# Editing a minibinder against a Bradyrhizobium restriction system protein

The target is a restriction system protein from Bradyrhizobium.

Target sequence: MKLKEELPWSDPEKAARRLIKYAQEFKPTQDGRIYVEVLNRPFIDQDKATPAQYTAGMKCAKDRGWLEPMHESGTFTRITEAGRQVEPFKDEGAS

Starting 93-residue minibinder: GKYYDVRIRVKTSYYEDGERIKIVHKTMNGDKVIKTQSKVFTIKKGKPSVTLSARFKKPKLKKDPNNNYYYVILLKPEDDDIPFGVARFPIKQ

The target's site combines helical residues, including V36, N40, D45, P51, Y54, T55, M58 and K59, with a loop spanning M70 to F76. All structures here are computed, and each edit's effect is deduced from a prediction rather than measured. Each candidate is made from the reference, the best design so far, and compared with it.

## 1. Y14R

Binder loop residue Y14 rests against target I44 and P51. Is Y14R predicted to bind worse than the starting design?

No, better, and it becomes the reference. Arginine keeps those contacts and adds a salt bridge to target D45, the likely source of the gain.

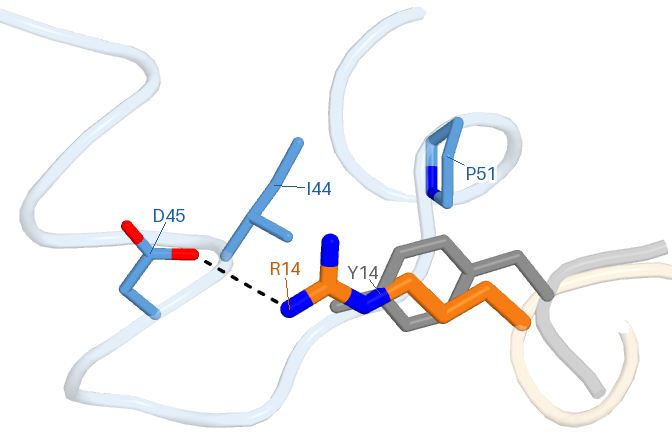
Y14R beside target I44, D45 and P51, with the old side chain gray, the new one orange and target residues blue. In every panel, a dashed line is a polar contact in that particular model; the discussion ignores those that don't recur across predictions.

## 2. Y15I/Y71S

The binder's loop residue Y15 touches target P51, and its strand residue Y71 touches target T75. Does Y15I/Y71S raise, lower or preserve predicted binding?

It lowers it sharply, so the reference stays. I15 loses steady contact, while S71 hydrogen-bonds to the backbone of target S73. Lost aromatic packing may outweigh that bond, but neither edit is tested alone.

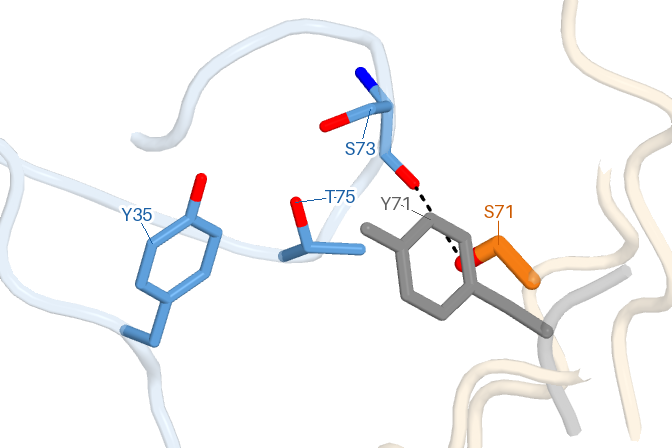
Y71S with target Y35, S73 and T75.

## 3. Y15M/I82V

In the binder's loops, Y15 meets target P51, and I82 meets target T55, M58 and K59. Does Y15M/I82V reduce predicted binding?

No, binding roughly holds, and the reference is unchanged. M15 makes no lasting contact, and the pose shifts, with V82 against target Y54 and M58. New packing may offset what is lost.

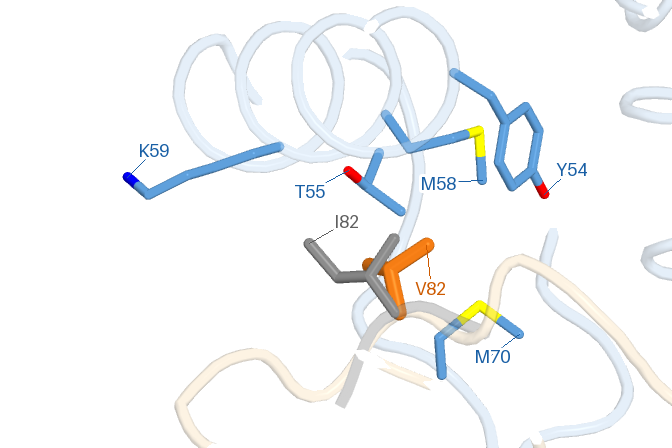
I82V with target Y54, T55, M58 and K59.

## 4. R14D/F84K

Binder R14 contacts target I44, D45 and P51. Binder strand residue F84 lies against target P51 and Y54, with a backbone hydrogen bond to N40. Is R14D/F84K expected to bind worse than the reference?

Yes, and it is dropped. Contacts with P51 and N40 survive, but those with I44, D45 and Y54 go. Aspartate may repel D45, and lysine may replace the ring poorly.

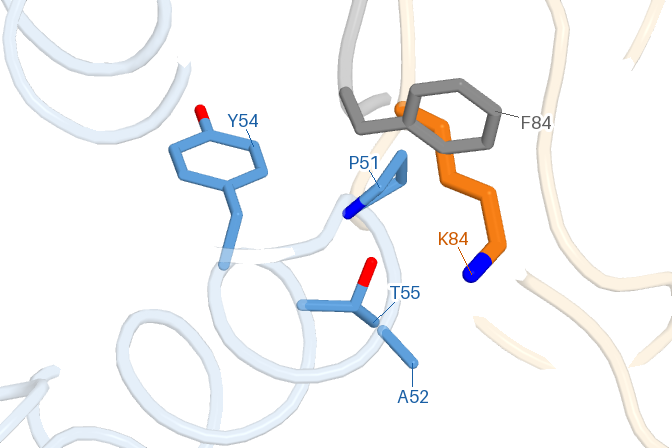
F84K with target P51, A52, Y54 and T55.

## 5. E19W

Binder strand residue E19 only grazes target A52. Is modelled binding raised, lowered or preserved by E19W?

It is greatly lowered, so E19 stays. Tryptophan finds no steady partner, and binder R14 and Y15 lose contacts as the pose shifts. The bulky ring may favor a poorer placement.

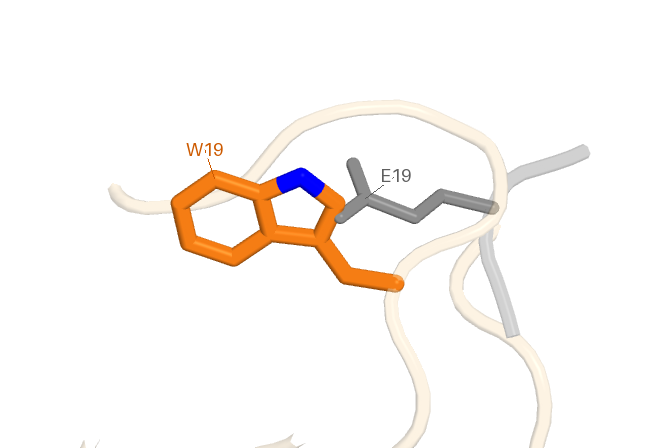
E19W, with the old binder laid onto the new pose.

## 6. N29D

Binder strand residue N29 has no consistent target contact. Does N29D reduce predicted binding?

No, it stays about level, and the edit is not kept. Aspartate also lacks a target partner, which probably makes its charge unimportant.

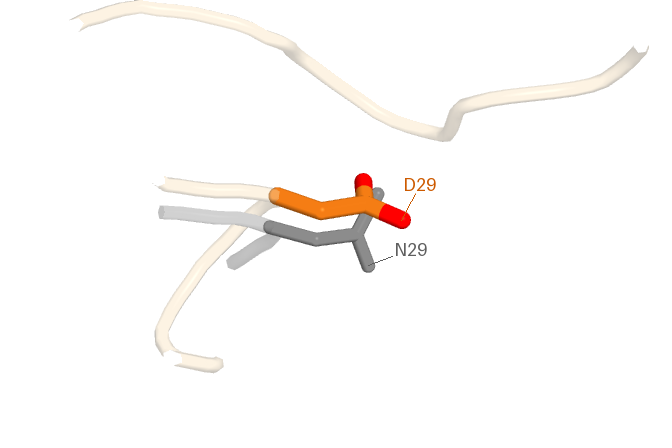
Close-up of N29D.

## 7. Y15N

Binder Y15 leans on target P51. Is Y15N predicted to bind worse than the reference?

No, better, and it is carried forward. N15 loses that contact, and binder R14 loses its salt bridge. However, binder V33, V72 and L74 now meet target E72, T75 and G74, respectively. Closer packing along this target loop may explain the gain.

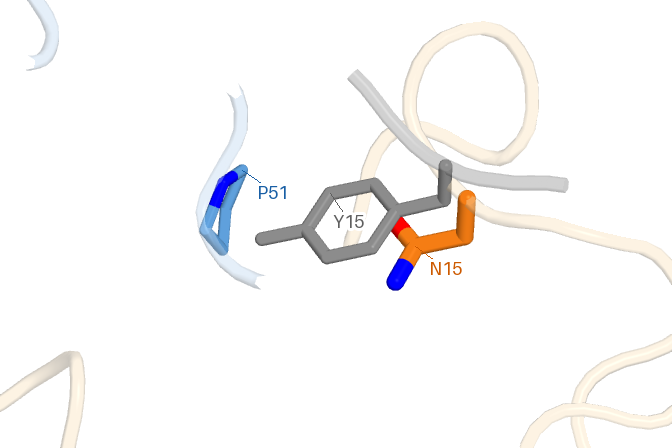
Y15N beside target P51.

## 8. V33Y/R88N

On the binder's strands, V33 touches target E72, and R88 forms a salt bridge with target E37. Does V33Y/R88N raise, lower or preserve expected binding?

It lowers it severely and is discarded. No reliable pose emerges. Tyrosine could crowd the target loop, and asparagine cannot form a salt bridge, but their effects are not separated.

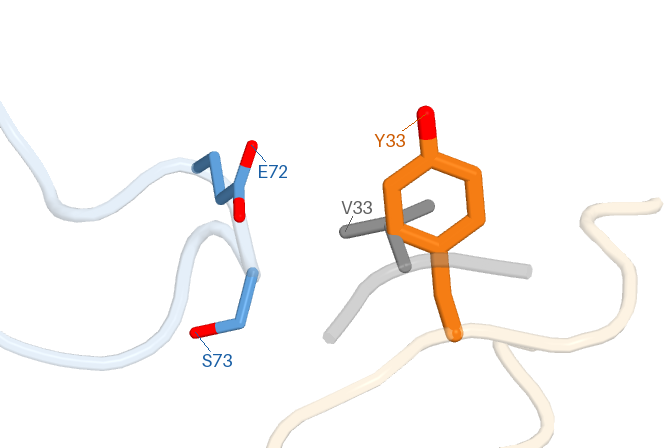
V33Y with target E72 and S73.

## 9. K26L/V86G

Binder strand residue K26 hydrogen-bonds to the backbone of target E72 and touches S73. On another binder strand, V86 covers target V36 and T75. Does K26L/V86G reduce modelled binding?

Yes, greatly, and neither edit is kept. The pose shifts, and both new residues merely brush the target. Leucine's side chain cannot hydrogen-bond, and glycine offers little packing, so either could be responsible.

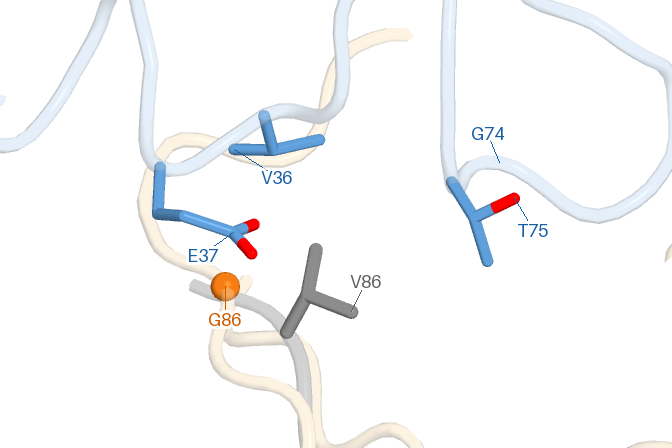
V86G with target V36, E37, G74 and T75.

## 10. K32A/D80E

The binder's strand residue K32 skims target E72, and its loop residue D80 hardly reaches target T55 and K59. Is K32A/D80E predicted to bind worse than the reference?

No, better, making it the new reference. A32 has no steady contact, while E80 settles against T55 and K59. Glutamate's extra reach plausibly helps, though K32A may contribute.

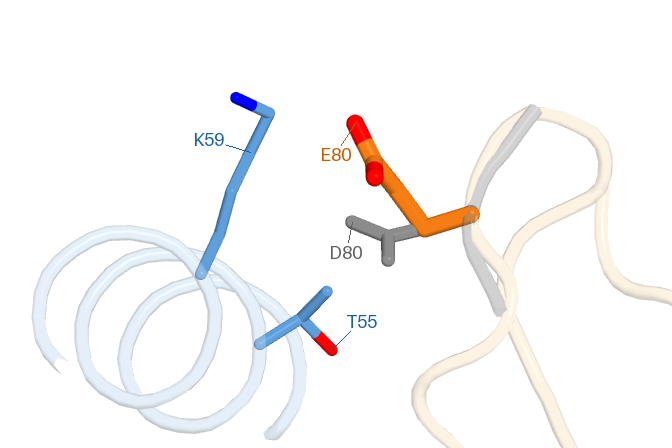
D80E with target T55 and K59.

## 11. E80Q/I82L

Binder E80 and I82 both contact target T55 and K59, and I82 also reaches target M58. Does predicted binding rise, fall or hold with E80Q/I82L?

It falls steeply, and the reference stands. The binder cannot be placed with confidence. Losing the negative charge near K59, or changing the hydrophobic side chain's branching, might spoil the fit.

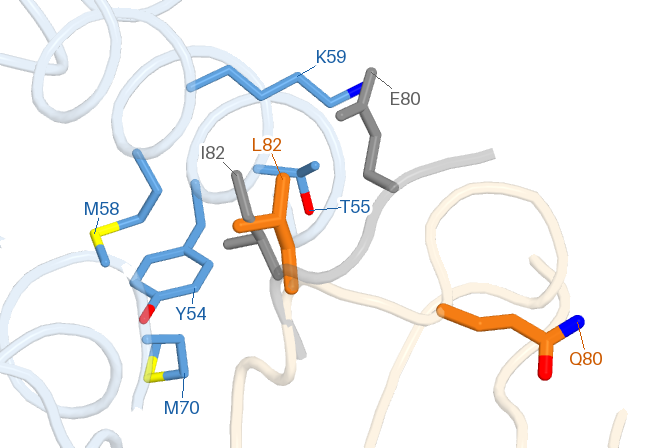
E80Q/I82L with target Y54, T55, M58 and K59.

## 12. K26Q/E80Q

Binder K26 engages target E72 and S73, while binder E80 meets target T55 and K59. Does K26Q/E80Q reduce expected binding?

Yes, by a wide margin, so it is set aside. The pose is too uncertain to read. Both edits remove a charge, and E80Q is shared with the previous candidate, making it suspect without isolating it.

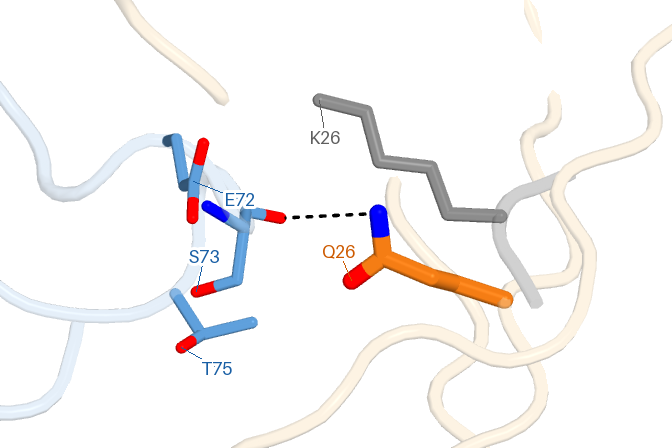
K26Q with target E72, S73 and T75.

## 13. K26N/F84L

Binder K26 holds the backbone of target E72, and binder F84 contacts target N40, P51 and Y54. Is K26N/F84L predicted to bind worse than the reference?

Yes, far worse, and it is dropped. No dependable pose results. Asparagine may be too short to reach the loop, or leucine too small to replace the ring.

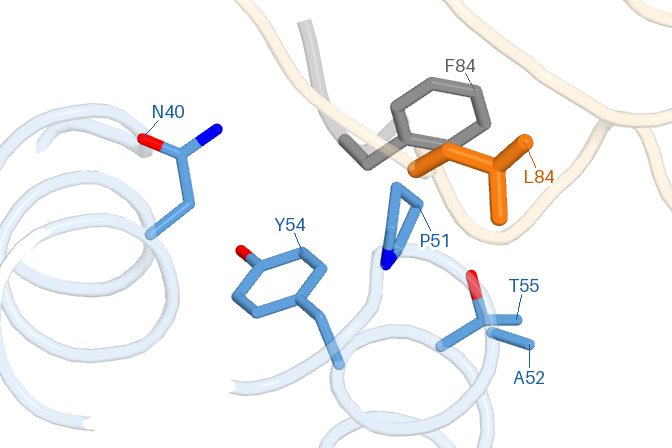
F84L with target N40, P51 and Y54.

## 14. V10L

Binder V10, on the first strand, makes no sustained target contact. Does V10L raise, lower or preserve computed binding?

It lowers it drastically, so V10 remains. The pose becomes uncertain, and contacts do not explain why. The larger leucine might disturb the binder's own fold.

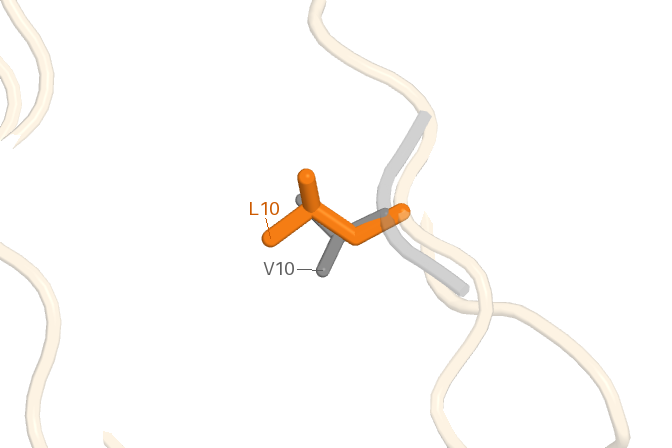
V10L, with the variant laid onto the earlier design's pose.

## 15. N15Y/S53A

Neither the binder's loop residue N15 nor its strand residue S53 steadily touches the target. Does N15Y/S53A reduce predicted binding?

No, it increases it, and both edits are kept. Y15 regains target P51, binder R14 again pairs with target D45, and binder I82 adds a backbone hydrogen bond to target T55. A53 stays off the interface. Since removing Y15 helps in candidate 7, either tyrosine's value depends on context or S53A may help indirectly.

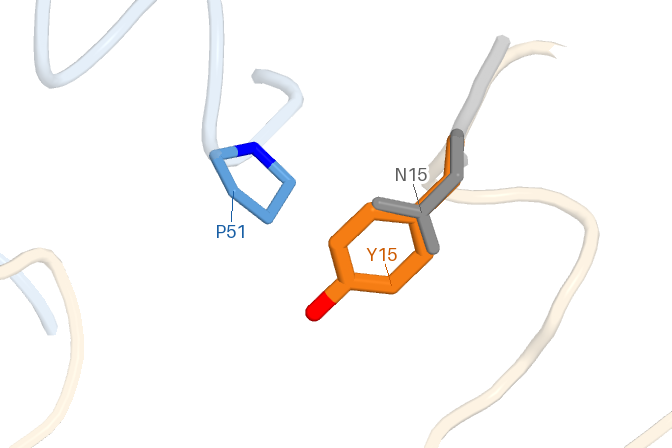
N15Y beside target P51.

## 16. A87Q

Binder strand residue A87 has no regular target partner. Is A87Q expected to bind worse than the reference?

No, it is about equivalent, and the reference stays. Glutamine gains no steady contact either, probably because it points away from the target.

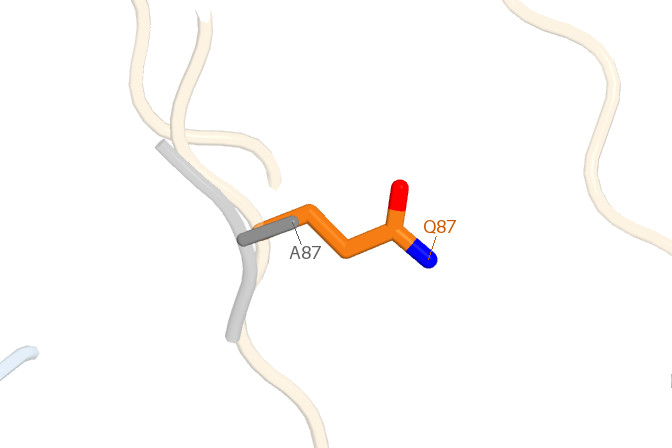
Close-up of A87Q.

## What this target wants

The best design is candidate 15, carrying Y14R/K32A/S53A/D80E. It is predicted to bind far better than the start, with a confidently modelled interface.

Final sequence: GKYYDVRIRVKTSRYEDGERIKIVHKTMNGDAVIKTQSKVFTIKKGKPSVTLAARFKKPKLKKDPNNNYYYVILLKPEDEDIPFGVARFPIKQ

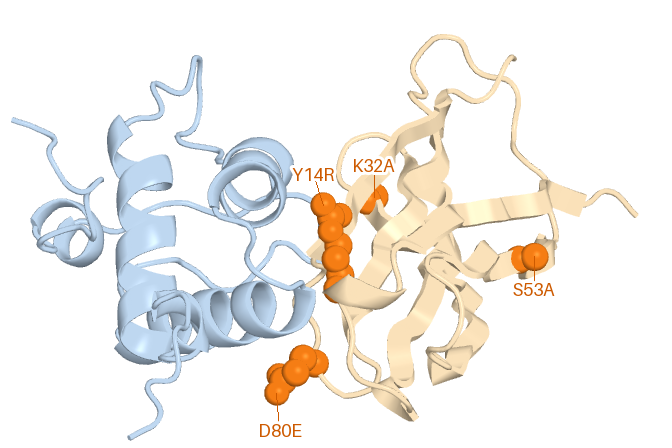
The final complex, with the target pale blue, the binder pale orange and side chains that differ from the start as orange spheres.

Against the target's helices, the predictions favor hydrophobic binder residues: aromatic F84 on P51 and Y54, branched I82 on T55, M58 and K59, and V86 on V36. Valine also appears tolerable at 82. Around these they favor complementary charges, with binder R14, D31, E80 and R88 facing target D45, R33, K59 and E37, respectively.

Along the target's E72 to T75 stretch, they favor a long hydrogen-bond donor, binder K26, supported by nonpolar binder residues M28, V33, V72, L74 and P83.

They disfavor neutralizing binder K26, E80 or R88, removing the rings of Y71 or F84, and shrinking V86, although all that evidence comes from paired edits. They also argue against V10L and E19W, which add bulk at binder positions that scarcely meet the target.